Student: I have two sequences to work from. The target, a glycosyltransferase family 2 protein from Actinoplanes, possibly one domain of it: MLISVVVPVYNEEHFLRACLDAILRQHEPVHEIVVVDNGSDDATPRILDEYAGRVTILHEPRRGVQHARNRGLDAATGDVLGRIDADTR
The starting design, a 92-residue minibinder: RIYIHVYEYEDRIVVDIFASEEAAEAFEEEDDPPEAVAFIITFEQLFEIFRRVREGRIRSYEEFVEELRRRAEAGEIDVYAEIIPYRRWRRR

The two are predicted to dock like this:
Amino acid sequence: MLISVVVPVYNEEHFLRACLDAILRQHEPVHEIVVVDNGSDDATPRILDEYAGRVTILHEPRRGVQHARNRGLDAATGDVLGRIDADTR
Amino acid sequence: RIYIHVYEYEDRIVVDIFASEEAAEAFEEEDDPPEAVAFIITFEQLFEIFRRVREGRIRSYEEFVEELRRRAEAGEIDVYAEIIPYRRWRRR
């Protein structure tokens, strides 16, 4: 079985790097990491660009964490989905 | 420590991960959650289980939950709540 980690994010410029770095340190069993930007207007999109090539970056302009989660669910190809809010350390 | 809810959705195993009990409880109240089992675990412990999934040692939702329950019985992690059909949920 393949594992996808889905990270919905909205205006998390202060925690996002720590979250993604923690996932990347542990990512060996993970098939893919999908980050869904829920229409952020802080530094979040610029921070995500630093991880291009290591994570999949999607955008969901409909505000609401459930919309970002659903976008990630639809895009993820794994059989197991770990969904992590970006403010998780 | 993190709080996780584990459930099955469209033939997938879903693990929702929360930083706090308050975040996990808010999610349950807002979304009328699906049938789920809840644990308190470390990030490292969760990814050890993910490794077993990748290696083919865990192949179903039931096996995933059984591994979590086994670790809880051994004192390695804690069971937070069992939300398996709504009427079977137990609160203390």
Where do they meet, and how is a mutation judged?

Tutor: Two parts of the binder do most of the work. Its second strand pairs, backbone to backbone, with the target strand around Leu81 and Arg83. Its second helix lays Phe43, Phe47, Phe50 and Val53 over a largely greasy patch that includes target Met1, Ile3, Ala22, Ile23, Pro29 and Val30. Polar contacts add to this: binder Arg12 reaches backbone at target Leu73, Ala76 and Gly78, and binder Asp16 forms a salt bridge with target Arg83. The structures are computed, and so are the outcomes: nothing was measured in a lab, and each effect is called from how a structure prediction model scores the interface. Whether any of these designs really binds is unknown.

Student: Take F50Y first, in the middle of helix 2. It only adds a hydroxyl. What happens?

Tutor: F50Y is predicted to weaken binding, so the start remains the current lead. Phe50 touches target Ile3, Pro29 and Val80; Tyr50 keeps only Ile3. The binder also shifts, and Arg12 and Phe43 each lose a contact. Probably the hydroxyl is poorly suited to such a greasy pocket.

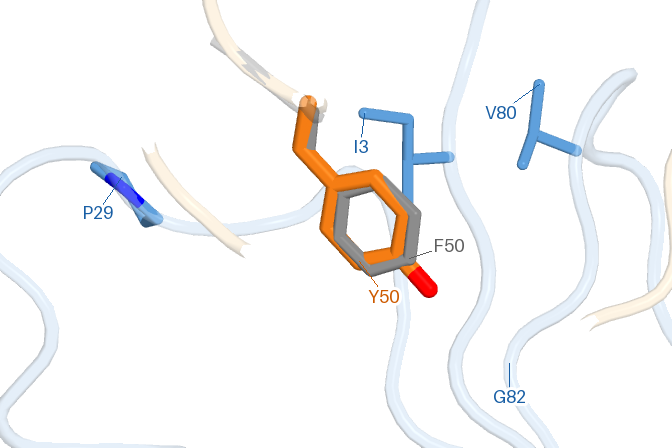
F50Y, with the old side chain in gray, the new one in orange and target residues Ile3, Pro29, Val80 and Gly82 in blue. The close-ups each come from a single predicted structure, whose polar contacts are dashed; the text goes by what most predictions agree on, which may be fewer bonds.

Student: Next is V14I, on strand 2. Val14 has only marginal contact with target Leu81 and Arg83. Does one more carbon matter?

Tutor: The calculation favors it, and V14I enters the current lead. Ile14 now rests firmly against target Leu81, and neighboring Ile13 picks up Met1, though Ala19 loses its touch on Thr88. The likely reason is simple: a larger greasy side chain covers more of a greasy neighbor.

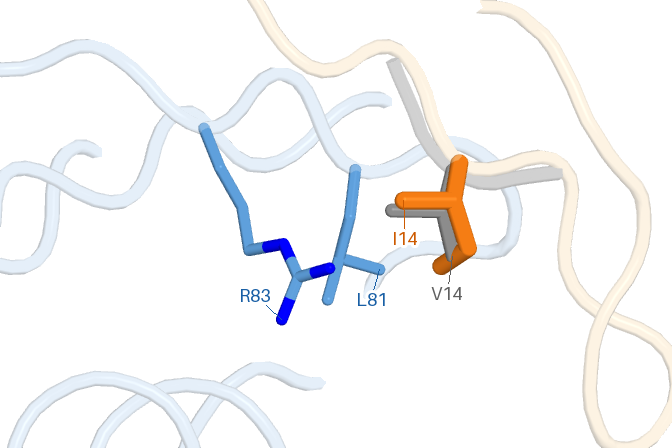
V14I beside target residues Leu81 and Arg83.

Student: Now F43L, on helix 2. Phe43 lies against target Ala22, Ile23, Gln26 and Ile84. Can a smaller side chain replace it?

Tutor: The prediction hardly moves, so the mutation isn't carried forward. Leu43 loses all of those contacts, while binder Glu29 gains a salt bridge with target Arg69. That new charge pair may offset the loss, but the contacts can't prove it.

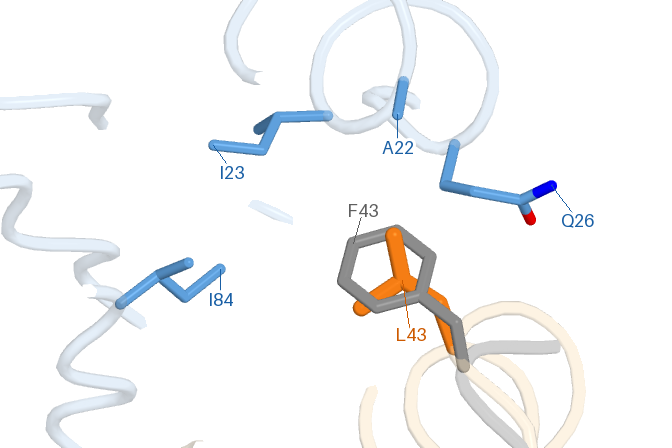
F43L, with target residues Ala22, Ile23, Gln26 and Ile84.

Student: The next candidate pairs R12I on strand 2 with F47H on helix 2. What does it do?

Tutor: It is strongly disfavored by the calculation, and the current lead stands. Arg12 had hydrogen bonded to target backbone at Leu73 and Ala76; Ile12 can't, and it only grazes the area. His47 loses Phe47's hold on target Gln26 and Val30. Losing polar reach at one site and greasy surface at the other plausibly hurts, but the pair can't show which matters more.

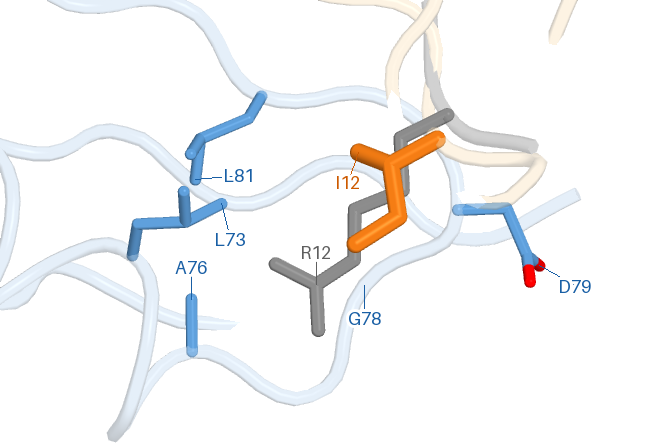
R12I, with target residues Leu73, Ala76, Gly78, Asp79 and Leu81.

Student: Four mutations together now: V15E on strand 2, A19S in the loop after it, and F47W and F50Q on helix 2. How does that candidate fare?

Tutor: Together they are predicted to weaken binding, and none is kept. The binder shifts: residue 15 swaps its backbone pairing with target Leu81 and Arg83 for pairing with Ser4 and Val6. Ser19 hydrogen bonds to target Glu12, Trp47 holds Gln26 but not Val30, and Gln50 keeps Ile3 but loses Pro29. Putting polar groups at 15 and 50, among greasy residues, may be part of the problem; no single mutation can be blamed.

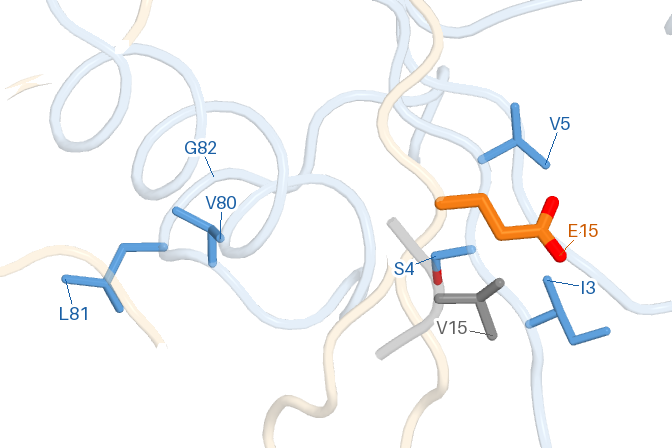
V15E, with target residues Ile3, Ser4, Val5, Val80, Leu81 and Gly82.

Student: What about Y9H on strand 1, R12A on strand 2, and E30Q and S60D in loops?

Tutor: This candidate is disfavored too, and the current lead is unchanged. His9 still rests on target Leu73, Gln30 gains Gln66, and Asp60 touches Met1 as lightly as Ser60 did. The clear loss is at 12, where alanine has no group to hydrogen bond with the target backbone. That probably contributes, but the binder also settles differently on the target, so the cause stays open.

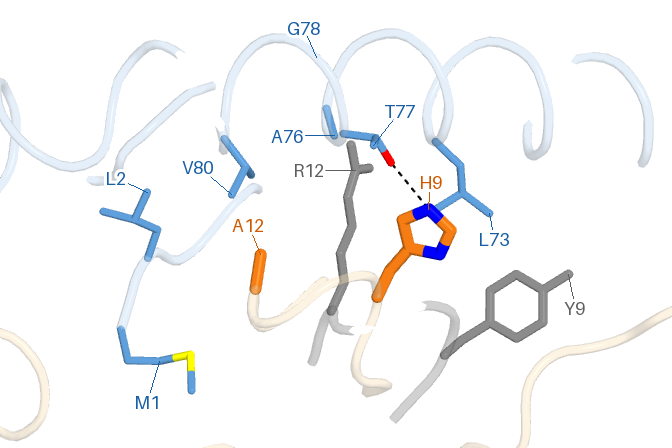
R12A and Y9H, with target residues Met1, Leu2, Leu73, Ala76, Thr77, Gly78 and Val80.

Student: Then V15I with F47L. Both stay greasy, so is that safe?

Tutor: No, the pair is predicted to weaken binding and is dropped. Ile15 keeps the backbone pairing with target Leu81 and Arg83. Leu47 still touches Gln26 but trades Val30 for Pro29, and Phe43 gains Arg89. So the contacts barely explain the drop; the loss of an aromatic ring at 47 is one possible cause.

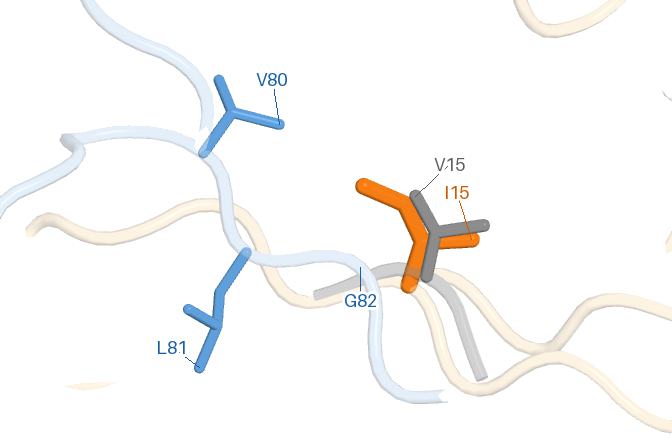
V15I, with target residues Val80, Leu81 and Gly82.

Student: Keep F47L, but make residue 15 a tyrosine: V15Y. Better or worse?

Tutor: Much worse: binding is predicted to weaken by a large margin, and the current lead holds. Tyr15 gains side-chain contact with target Val80, Leu81 and Gly82 and keeps the backbone pairing. Yet Ile14 loses Leu81, Phe43 loses Ile84 and Phe50 loses Pro29. Since only residue 15 differs from the previous candidate, tyrosine looks worse there than isoleucine, perhaps because its bulk disturbs its neighbors.

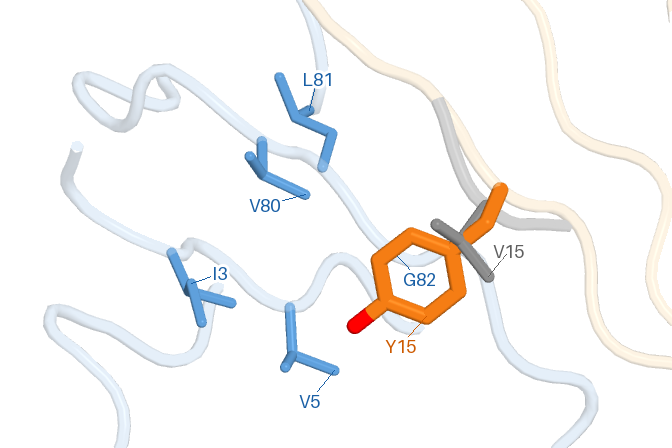
V15Y, with target residues Ile3, Val5, Val80, Leu81 and Gly82.

Student: E29Y sits in a loop, where Glu29 makes no lasting contact with the target. Does an aromatic ring help?

Tutor: The calculation sees no real difference, so Glu29 stays. Tyr29 finds no lasting contact either, which fits the flat result.

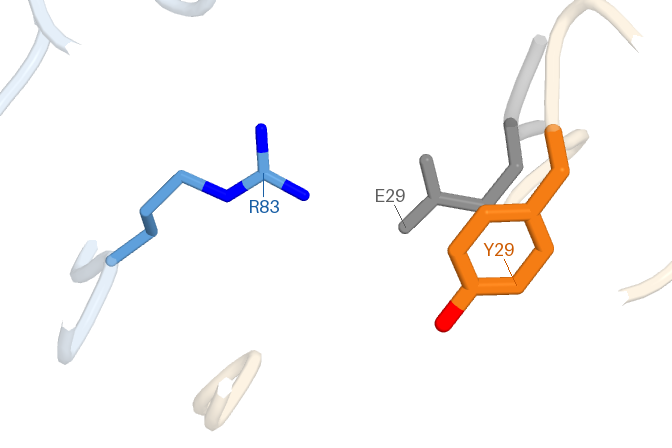
E29Y, with target residue Arg83.

Student: And Y80H, on strand 4?

Tutor: Again the prediction is essentially level, and Tyr80 is retained. Neither side chain meets the target, so there is little for this mutation to change at the interface.

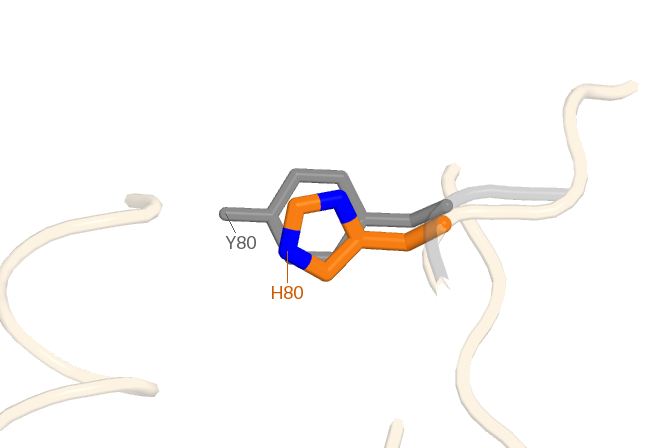
Y80H, with no target residue close enough to be drawn.

Student: Back to the pairing strand: I17V, together with A19S in the loop that follows. One trims a side chain, the other adds a hydroxyl.

Tutor: The pair is favored by the calculation and joins V14I in the current lead. Val17 keeps everything Ile17 had: backbone pairing with target Arg83 and contact with Ile84. Ser19 gains a hydrogen bond to target Asp87, and Phe47 newly reaches Val5 and Ile84. A small polar group near an aspartate is a plausible gain, but the two mutations were not separated.

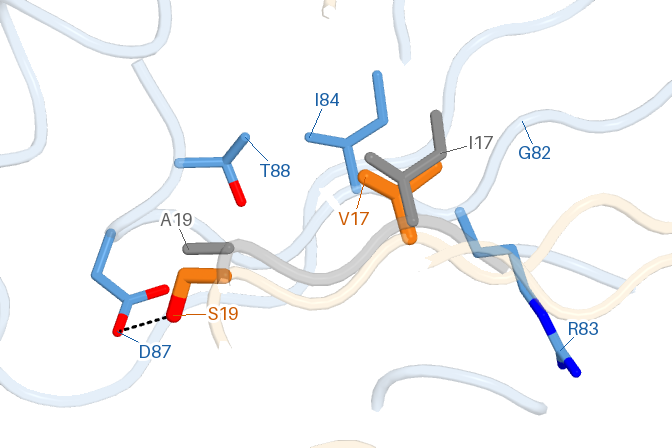
I17V and A19S, with target residues Gly82, Arg83, Ile84, Asp87 and Thr88.

Student: Next, Y9F on strand 1 with I13K on strand 2. What changes?

Tutor: That candidate is predicted to weaken binding, so neither mutation is kept. Phe9 rests on target Leu73 just as Tyr9 did. Lys13 keeps its backbone pairing with Asp79 and Leu81 and its contact with Val80, but loses Met1. A charged chain among greasy residues is the likelier fault, though the pair leaves some doubt.

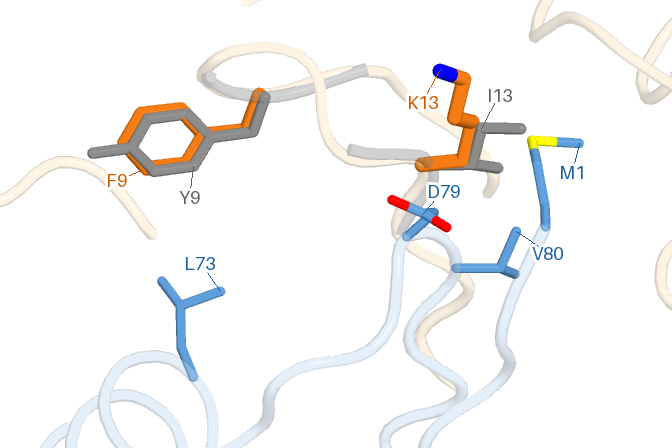
I13K and Y9F, with target residues Met1, Leu73, Asp79 and Val80.

Student: F43L returns, now with D11G and D31E in loops and D78E on strand 4. Does the company matter?

Tutor: This time the calculation favors the candidate, and all four mutations enter the current lead. The contacts don't say why. Leu43 keeps only target Ala22, giving up Ile23, Ile84 and Thr88, and the other three positions have no lasting target contact before or after. F43L alone made no real difference in an earlier lead, so the credit can't be assigned.

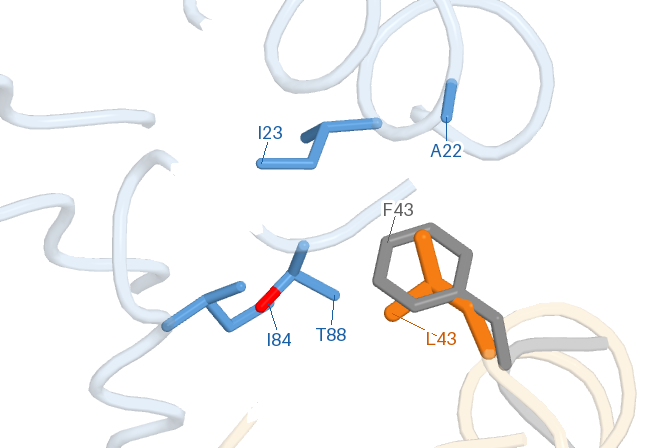
F43L, with target residues Ala22, Ile23, Ile84 and Thr88.

Student: Now R12L on strand 2, L43R and F50Y on helix 2, and I58V in a loop.

Tutor: Binding is predicted to weaken greatly, and the current lead is untouched. Leu12 loses the hydrogen bonds to target backbone, and Tyr50 again keeps Ile3 but not Pro29. Arg43 does gain a hydrogen bond to the backbone of target Arg89, yet it places two positive charges close together, which may cost something. Elsewhere, Asp16 loses its salt bridge with Arg69 and Val17 its pairing with Asp85. Val58 changes little, and the blame is shared.

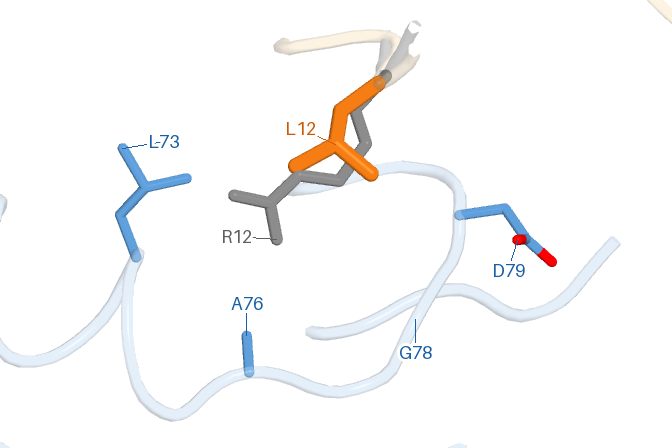
R12L, with target residues Leu73, Ala76, Gly78 and Asp79.

Student: What of E29R, I41D and T42G, around strand 3, plus V53A on helix 2?

Tutor: The calculation strongly disfavors this set, and nothing is carried forward. There are gains: Asp41 forms a salt bridge with target Arg89, and Gly42 pairs with the same residue's backbone. Arg29 finds no lasting contact. Ala53, however, gives up Val53's side-chain contact with Met1 and Ile3, keeping only a backbone hydrogen bond to Met1. Lost greasy surface there may outweigh the new polar contacts, but the set doesn't isolate it.

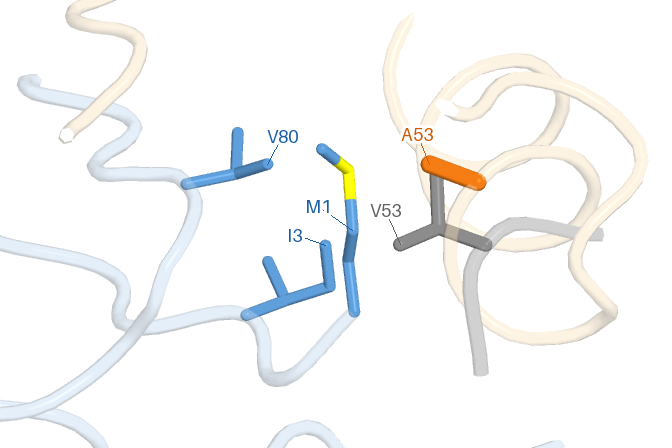
V53A, with target residues Met1, Ile3 and Val80.

Student: And S19Y with F47D?

Tutor: Also strongly disfavored, so the current lead keeps Ser19 and Phe47. Tyr19 swaps the hydrogen bond to target Asp87 for contact with Thr88. Asp47 merely grazes Gln26 and His27, where Phe47 had covered Ile23, Gln26, Val30 and Ile84. A charge in place of a greasy ring is a likely cause, though S19Y may add to the harm.

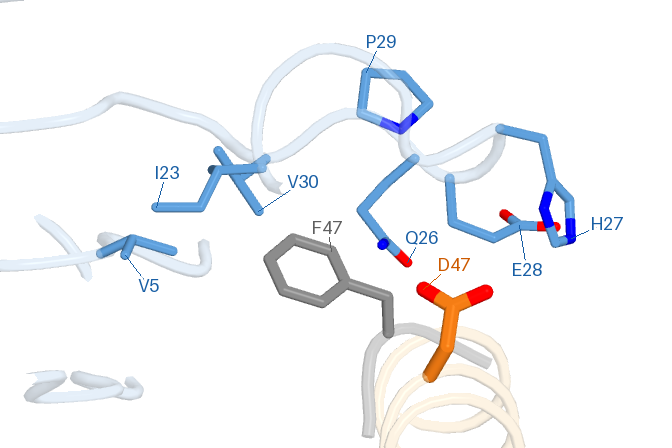
F47D, with target residues Val5, Ile23, Gln26, His27, Glu28, Pro29 and Val30.

Student: Which design stands at the end?

Tutor: The one carrying D11G, V14I, I17V, A19S, D31E, F43L and D78E. It is predicted to bind far better than the start. Its sequence: RIYIHVYEYEGRIIVDVFSSEEAAEAFEEEEDPPEAVAFIITLEQLFEIFRRVREGRIRSYEEFVEELRRRAEAGEIEVYAEIIPYRRWRRR

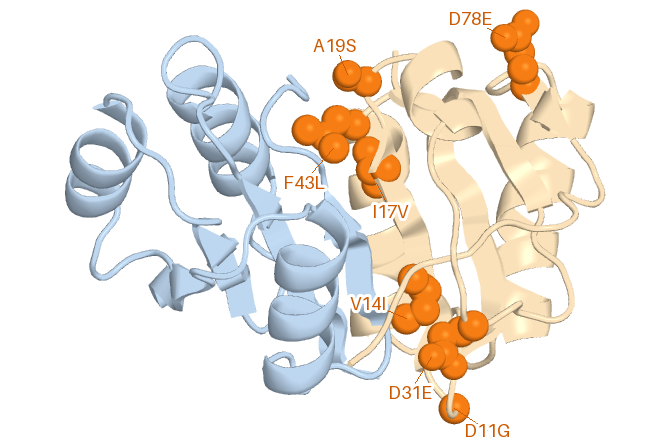
The whole final complex, with the target in pale blue, the binder in pale orange and the side chains that differ from the start as orange spheres.

Student: So what does this target want from a binder?

Tutor: The predictions favor a strand that pairs with target Asp79 through Asp85, with modest greasy side chains along it. Isoleucine at 14 is the clearest gain, because it was tested alone. Keep isoleucine at 13 and valine at 15; lysine at 13 and glutamate, isoleucine or tyrosine at 15 all sat in losing candidates. Valine at 17 and serine at 19 did well as a pair, with Ser19 reaching Asp87.

At 12, keep arginine for its hydrogen bonds to target backbone: isoleucine, alanine and leucine each appeared only in losing sets. Keep Asp16 as well, facing target Arg69 and Arg83.

On the helix, phenylalanine at 50 is well supported, since tyrosine lost even alone. Phenylalanine at 47 also looks important, as histidine, tryptophan, leucine and aspartate all came in losing sets. Valine at 53 is a sensible choice on thinner evidence. Position 43 is more forgiving, accepting phenylalanine or leucine, though arginine there sat in a losing set.

Above all, avoid putting polar or charged groups into the greasy patch around target Met1, Ile3, Pro29 and Val30, and avoid bulk at 15. Positions away from the target, such as 80, offer little to gain through direct contact.